The target is an RND transporter from Hyphomicrobiales.

Target sequence: MNGQLSVVRIDTGRAPSAPSQSSAQPAAANLPTVSGTVEKVDTGAGKITLDHGAIPNLNMDAMTMVFRAQDPAILKGVKAGDKVQFQADRVNGQISVISIRKAR

Starting antibody Fv, numbered sequentially along each chain: VH: QVQLVQSGAEVKKPGASVKVSCKGSGYIFRNSQMHWVRQAPGQRLEWIGEINNYNLYKRYNQKFKGRVTLTVDISASTAYMELSSLRSEDTAVYYCARNGATINTFAIWGQGTLVTVSS VL: DVVMTQSPLSLPVTPGEPASISCRSSQSLDSGDGRNYFNWYLQKPGQSPQLLIYGVSNRFSGVPDRFSGSGSGTDFTLKISRVEAEDVGVYYCMQKRYLPYTFGQGTKVEIK

Here is the predicted structure of the unmutated complex.
Amino acid sequence: MNGQLSVVRIDTGRAPSAPSQSSAQPAAANLPTVSGTVEKVDTGAGKITLDHGAIPNLNMDAMTMVFRAQDPAILKGVKAGDKVQFQADRVNGQISVISIRKAR
Amino acid sequence: QVQLVQSGAEVKKPGASVKVSCKGSGYIFRNSQMHWVRQAPGQRLEWIGEINNYNLYKRYNQKFKGRVTLTVDISASTAYMELSSLRSEDTAVYYCARNGATINTFAIWGQGTLVTVSS
Amino acid sequence: DVVMTQSPLSLPVTPGEPASISCRSSQSLDSGDGRNYFNWYLQKPGQSPQLLIYGVSNRFSGVPDRFSGSGSGTDFTLKISRVEAEDVGVYYCMQKRYLPYTFGQGTKVEIK
């Protein structure tokens, strides 16, 4: 499971919203947003390949990498070639895409 | 200082193999991706392949698939490119190059390793 | 494979004058963000290649502002507003949208 990531939350299809009150998830709300381009989506396996910028909270350089989505539902409607904004973090030892949305 | 230092020049006979090393320093080696590129005398640069140090996923230029093996030793901060079944047209300078921290392209290059294949 | 074609292949220059190098790709490199997919490299005599311009128009760290890149689709240009003696070498365009990644033939810039 080397380098696989799991996602805790879904952020689908919305423009960046004003800060919402979330008492349960303060660390997730503070994760840096990273830009990327989708190379491949495997919704059956819950995986996405991203050509992405640096991910500061993971000390991960800009690269092309396969990520796991903890909740495969966040990958719905995302396809190869899409420009995206996403958040990733380590969840239970697995690096995960937590949220992802199209950037237009 | 981010730096990539490659192994020394090699002279090989046709049919042999060569393994070039590339040691990274000044950064966290596992957080990065390594590319290999070659340049035959007077020719354009040619991408050989890449290895992702984080998850060990590899992608090869199909021209070299079956003859090239990319590996890393994370504990030694060293990447390796092995090319087998050498031919005279494999004579080239072989470079390692890594992505930039914020730039997904070949931002930092090793000094190059000349591999000469002659009988 | 995407073929990258540079013009001219040889470019003798006088210091202080502008220079321009063209690169054409056999397929469009547009992706809505083209910045990750087209780059320029300089290989000075006896040296390794060095990144000059990434994502069409962004200068890499330490690159003088006399260098600029532009273009989209299949047509890209590198300009040097005032050539200096240290700018001699071979300039390569490169695409990173499609595997395998490919380079142009190179443009040799030298002082005449």

All structures and changes in binding described here are computed predictions, not measurements.

The first mutant, heavy N55S + light D33W, is inferior to the starting design by the score. Originally, heavy Asn55 just brushes target Met65 and Val66, while light Asp33 rests against target Lys83. The mutant cannot be placed reliably on the target, so its contacts are unknown. A bulky tryptophan may fit poorly near that lysine, but either edit could be responsible, and the start remains the current lead.

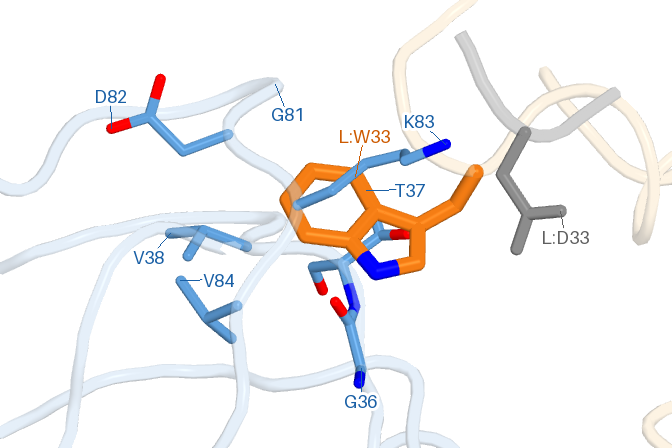
Light D33W is overlaid on the earlier pose, with the old side chain gray, the new one orange and target residues, including Thr37, Asp82 and Lys83, blue. Each close-up shows one of several predicted models, with close polar atoms joined by dashes; a bond that most other predictions lack is treated as absent in the text.

With heavy N53G, predicted affinity rises sharply. Neither asparagine nor glycine at this CDR-H2 position holds a steady contact with the target, but the pose shifts and the neighbours engage. Heavy Asn52 now lies against target Met63, heavy Asn55 hydrogen-bonds to the backbone of target Val66, and heavy Tyr57 meets target Met65. Glycine has no side chain and allows unusual backbone angles, which probably lets the loop settle closer. This mutant becomes the current lead.

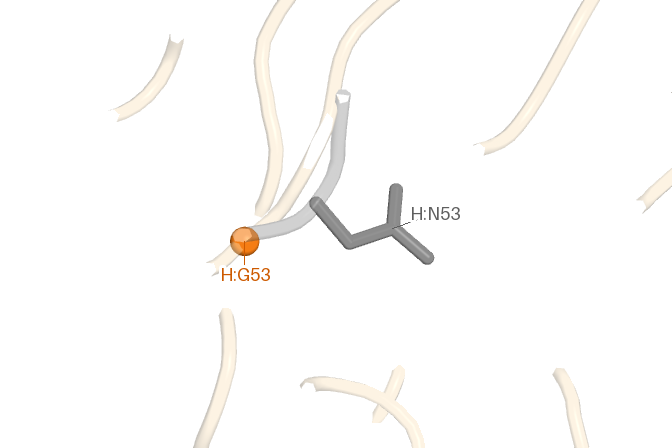
Heavy N53G is shown with no target residue near enough to draw.

Heavy R59Y + heavy A101V is expected to be a much weaker binder. In the current lead, heavy Arg59 forms a salt bridge with target Glu39 and leans on target Thr64, while heavy Ala101 pairs backbone to backbone with target Ala62. Tyrosine cannot supply the charge, and branched valine might crowd the backbone pairing. No dependable pose emerges to support either explanation, and both edits are dropped.

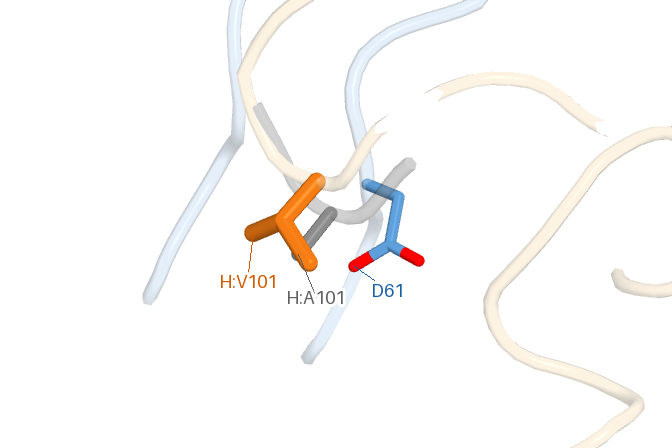
Heavy A101V appears beside target Asp61.

Heavy T102S leaves predicted affinity essentially unchanged. The threonine only grazes target Ala54 and Ala62, and serine still grazes Ala62, although the pose shifts. The missing methyl group seems to contribute little, and the current lead keeps threonine.

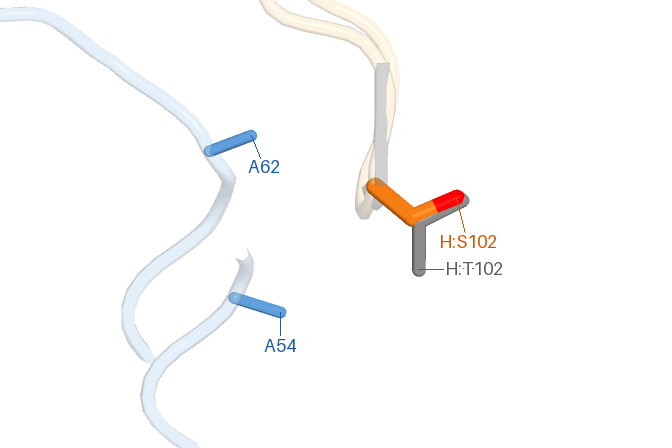
Heavy T102S is drawn with target Ala54 and Ala62.

The modelled interface improves with heavy G100A + heavy F106P. Local contacts do not explain this: heavy position 100 skims target Asp61 and Ala62 before and after, and heavy position 106 has no lasting contact in either form. Elsewhere, light Lys96 gains a salt bridge with target Asp51. Both edits restrict backbone freedom and may adjust the shape of CDR-H3, though their contributions cannot be separated. Both are carried forward.

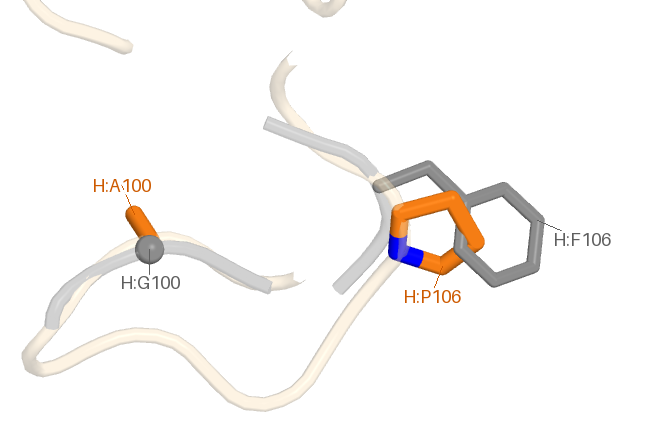
Heavy G100A + heavy F106P is shown, with no target residue within drawing range.

For heavy Y54H + heavy R59H + heavy N104D + light Y101F, the predicted effect is strongly negative. Beforehand, heavy Tyr54 lies on target Met60 and Met63 and hydrogen-bonds to the target backbone at Leu58 and Asn59. Heavy Arg59 pairs with target Glu39, heavy Asn104 hydrogen-bonds to target Asp51, Thr64 and the Met63 backbone, and light Tyr101 hardly reaches target Thr64. The mutant has no trustworthy placement. Plausible costs include a smaller ring on the methionines, a lost salt bridge and a negative charge facing target Asp51. None of the edits is kept.

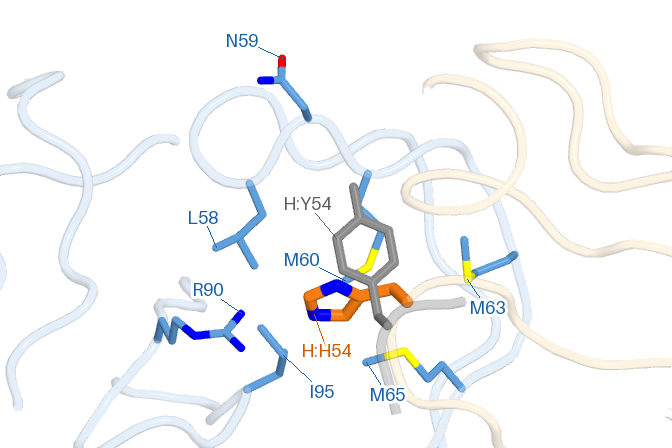
Heavy Y54H is superimposed on the earlier pose among target Leu58, Asn59, Met60, Met63 and Met65.

Predicted affinity falls with heavy R98N. Arginine forms a salt bridge with target Asp61, whereas the shorter, neutral asparagine makes no stable target contact. Heavy Tyr54 also loses its hydrogen bond to the backbone of target Asn59. It gains packing against target Leu58, and light Asp33 gains a salt bridge with target Lys83, but these apparently do not compensate. Arginine stays.

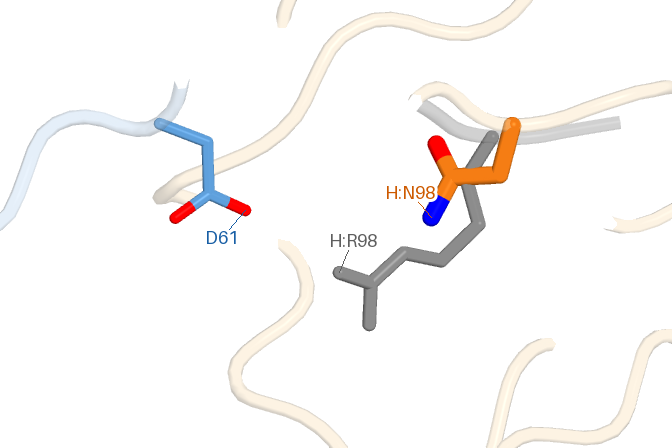
Heavy R98N is shown with target Asp61.

Heavy R98D is far inferior to the current lead by the score. The positive partner of target Asp61 becomes a negative one, and no reliable pose is found. Together with the asparagine result, this suggests that removing the attraction is costly and replacing it with repulsion is costlier. The edit is discarded.

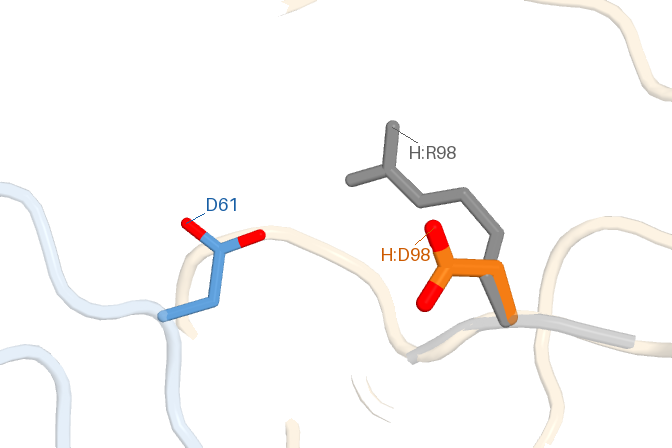
Heavy R98D is laid onto the earlier pose next to target Asp61.

The predicted effect of light D33Y is neutral. In the current lead, the aspartate hydrogen-bonds to target Thr37 and sits against Thr37 and Lys83, whereas tyrosine lies along target Asp82 and Lys83. This looks like an even trade, showing that an aromatic ring can be accommodated here. Aspartate is retained.

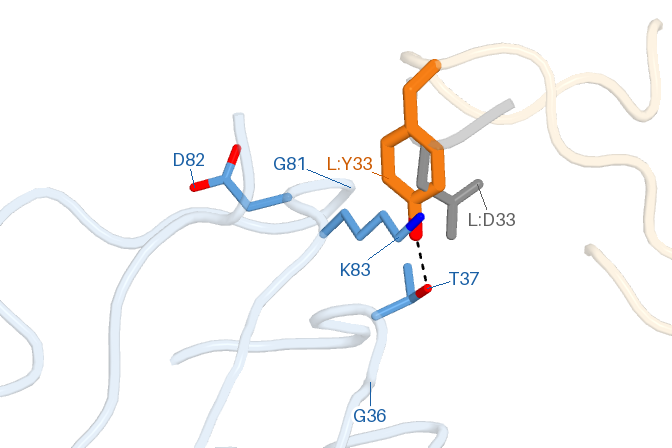
Light D33Y appears near target Thr37, Asp82 and Lys83.

Heavy I103V is expected to bind about as well as the current lead. Both side chains make only glancing contact with target Ala62, so trimming a carbon probably removes little of use. The edit is not adopted.

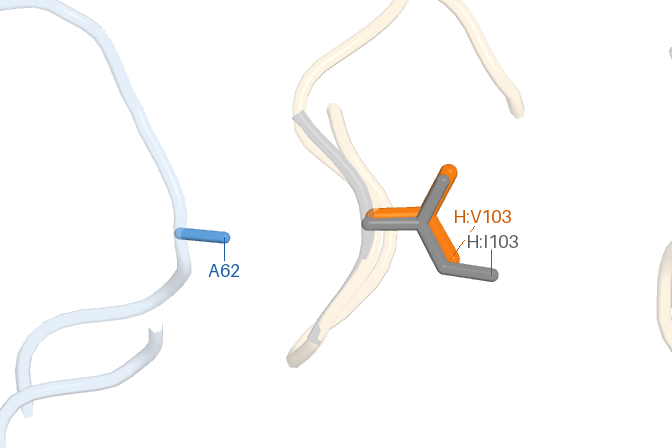
Heavy I103V is drawn beside target Ala62.

Heavy I28T + heavy L56D + heavy A100G + light Y37N is superior by the score. Heavy positions 28 and 56 have no persistent target contact before or after, the restored heavy Gly100 still skims target Asp61 and Ala62, and light position 37 gives up faint contact with target Thr37 and Asp51. Heavy Tyr54 gains packing on target Met65 but loses its bond to the target Leu58 backbone, and the salt bridge from light Lys96 to target Asp51 disappears. These mixed changes do not clearly explain the gain or single out an edit. The whole set passes into the current lead.

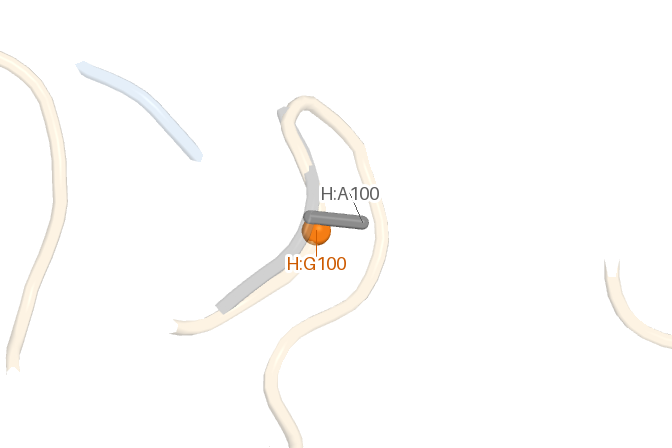
Heavy A100G is shown without target residues, as none lies close enough.

With heavy N31V + heavy N52H + heavy Y54E + light N36S, the modelled interface deteriorates badly. Heavy Val31 keeps the backbone pairing with target Asp61 and touches target Asn59 and Met60, but lacks asparagine's hydrogen bond to the Asn59 backbone. Heavy His52 contacts target Met65 as well as Met63. Heavy Glu54 leaves target Met60, Met63 and Met65 for a salt bridge with target Arg90, and light Ser36 loses the hydrogen bond to target Asp51. The new charge pair seems a poor exchange for the combined loss of nonpolar packing and hydrogen bonds. The current lead stands.

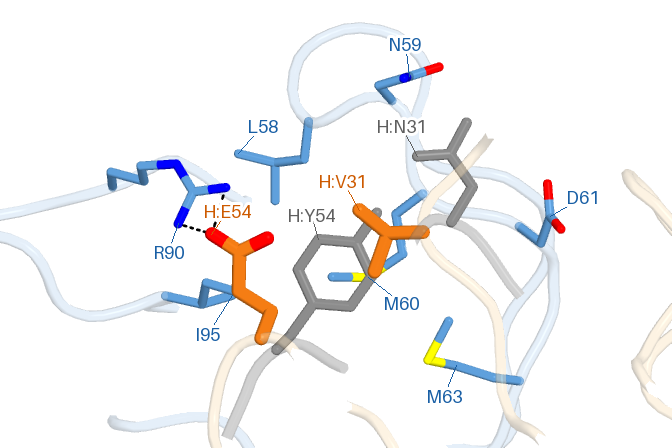
Heavy N31V + heavy Y54E is pictured with target Asn59, Met60, Asp61, Met63 and Arg90.

Heavy Q33N + light G32S + light D33H + light V56A makes predicted affinity fall steeply. In the current lead, heavy Gln33 rests on target Met63 and hydrogen-bonds to the target Thr64 backbone. Light Gly32 brushes target Thr37, Gly81 and Lys83, light Asp33 leans on that lysine, and light Val56 has no steady contact. The shorter heavy Asn33 may not reach its partner, but with several edits and an uncertain pose this is conjecture. The mutant is set aside.

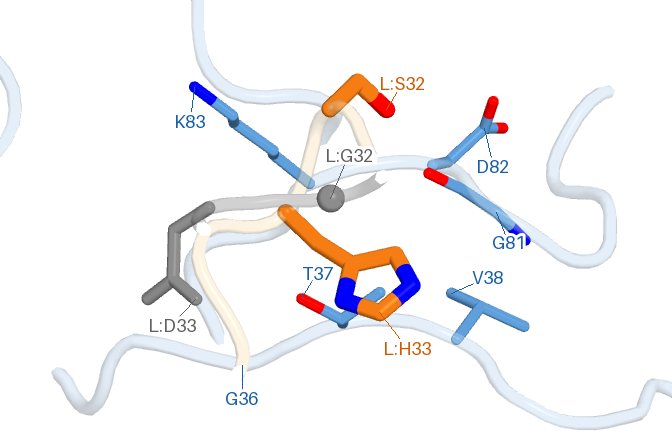
Light D33H + light G32S is overlaid on the earlier pose near target Thr37, Gly81 and Lys83.

Heavy Y54F + heavy R98N is expected to be a weaker binder. Phenylalanine keeps the packing on target Met60, Met63 and Met65 and adds Ile95, but has no hydroxyl to offer the target Asn59 backbone. Heavy Asn98 again forfeits the salt bridge with target Asp61. Hydrogen bonds from heavy Asn31 to target Asn59 and from heavy Ser32 to target Asp61 also vanish, while light Asp33 bonds to target Thr37 and light Arg35 pairs with target Asp51. Since heavy R98N was unfavorable alone, the decline need not come from phenylalanine. Neither edit is kept.

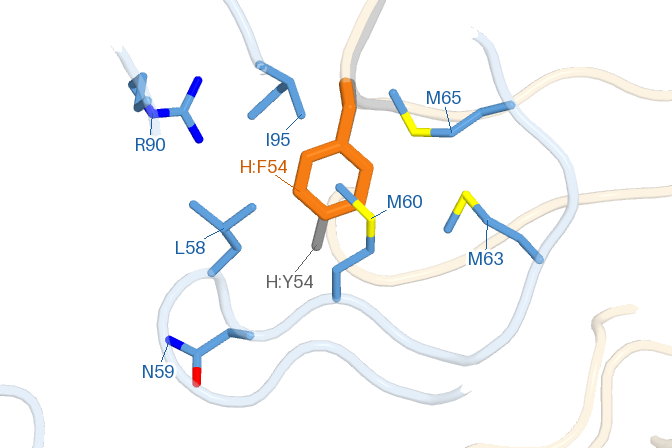
Heavy Y54F is shown among target Asn59, Met60, Met63, Met65 and Ile95.

The predicted effect of heavy N52Q + heavy Y57W + heavy N104F + light G32F is large and negative. Before the edits, heavy Asn52 contacts target Met63, heavy Tyr57 covers target Thr49, Met65 and Val66, heavy Asn104 bonds to target Asp51, Met63 and Thr64, and light Gly32 scarcely meets the target. Every replacement is larger, and heavy Phe104 cannot make the amide's hydrogen bonds. Crowding and lost polar contacts are therefore plausible, although the mutant's position on the target is unresolved. The current lead is unchanged.

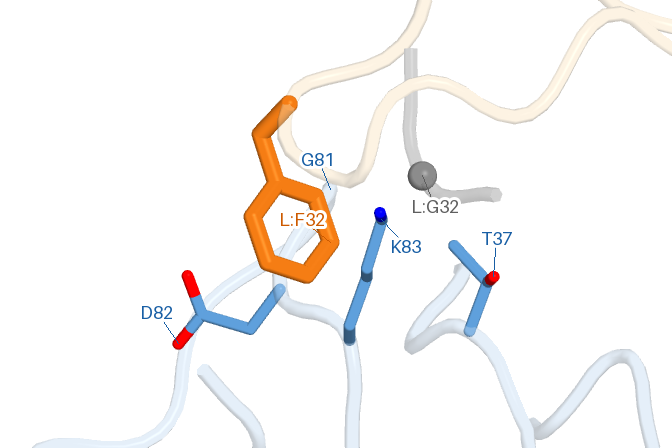
Light G32F is placed on the earlier pose beside target Thr37, Gly81, Asp82 and Lys83.

Heavy G100M + heavy N104W + light D33H + light N36Y is greatly inferior by the score. The antibody adopts a different pose, in which heavy Trp104 lies on target Ala54, Asp61 and Ala62 without any of asparagine's hydrogen bonds. Light Tyr36 loses the bond to target Asp51, heavy Met100 lacks even glycine's faint contacts, and light His33 moves from target Lys83 to Gly36, Asp51 and His52. Large rings appear to suit the polar patch around target Asp51 poorly, though no edit is isolated here. All are dropped.

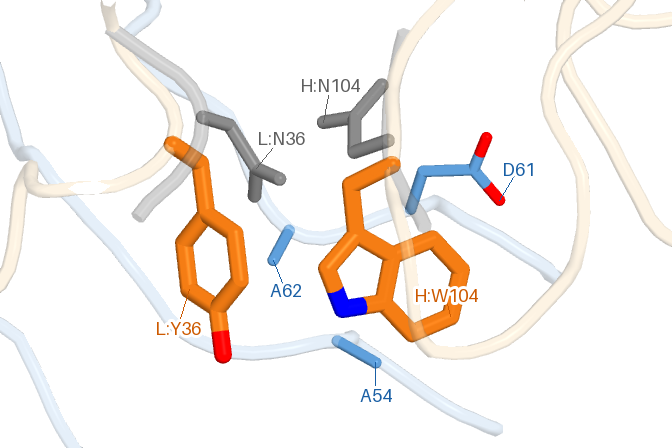
Heavy N104W + light N36Y is shown with target Ala54, Asp61 and Ala62, the old binder laid onto the new pose.

With heavy N104T + light G32L, predicted affinity falls a long way. Threonine still hydrogen-bonds to target Asp51 and sits against Ala62 and Met63, but loses the bonds to target Thr64 and the Met63 backbone. Light Leu32 reaches target Arg104. Heavy Ser32 lets go of target Asp61, and heavy Tyr54 loses its bond to target Asn59 and its packing on Met63. New contacts from heavy Asn52 and Tyr57 to target Thr64, and from light Lys96 to target Asp51, evidently fall short of repaying this. Polarity alone may not suffice at heavy position 104, although the leucine could share the blame. Neither edit is adopted.

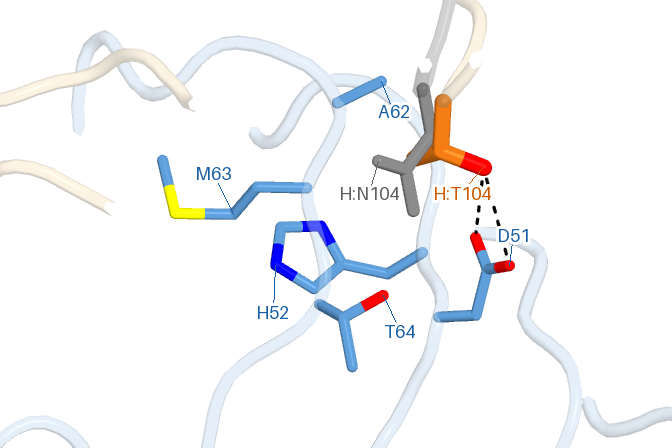
Heavy N104T appears with target Asp51, Ala62, Met63 and Thr64.

The best design overall is the current lead, which differs from the start by heavy I28T + heavy N53G + heavy L56D + heavy F106P + light Y37N. It is expected to be a much stronger binder than the starting antibody, and its interface is modelled with confidence.

Final sequence: VH: QVQLVQSGAEVKKPGASVKVSCKGSGYTFRNSQMHWVRQAPGQRLEWIGEINGYNDYKRYNQKFKGRVTLTVDISASTAYMELSSLRSEDTAVYYCARNGATINTPAIWGQGTLVTVSS VL: DVVMTQSPLSLPVTPGEPASISCRSSQSLDSGDGRNNFNWYLQKPGQSPQLLIYGVSNRFSGVPDRFSGSGSGTDFTLKISRVEAEDVGVYYCMQKRYLPYTFGQGTKVEIK

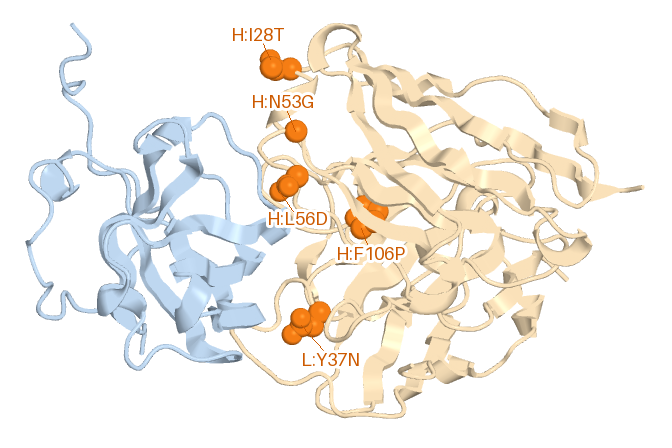
The whole final complex is shown with the target pale blue, the binder pale orange and side chains that differ from the start as orange spheres.

The predictions favor a binder that follows the target from Asn59 to Val66, hydrogen-bonding to its backbone and covering its methionines. Heavy Asn31, Gln33, Asn55 and Asn99 provide backbone-directed bonds, as does the main chain of heavy Ala101. Aromatic rings at heavy Tyr54 and Tyr57, helped by heavy Gln33 and Asn52, cover target Met60, Met63 and Met65. The target's acidic residues call for positive charges or hydrogen-bond donors: heavy Arg98 and Ser32 for Asp61, heavy Arg59 for Glu39, and the compact amides of heavy Asn104 and light Asn36 for Asp51. Near target Lys83, light position 33 accepts aspartate or tyrosine.

The clearest preferences, each isolated by a single edit, are arginine at heavy position 98 and glycine at heavy position 53, where the benefit seems to come through neighbouring residues. Small trims at heavy positions 102 and 103 make little predicted difference. The predictions argue against removing or reversing the charge facing target Asp61. Less directly, because those edits came in groups, they also disfavor replacing heavy Asn104 or Arg59, putting histidine or glutamate at heavy position 54, and enlarging light Gly32.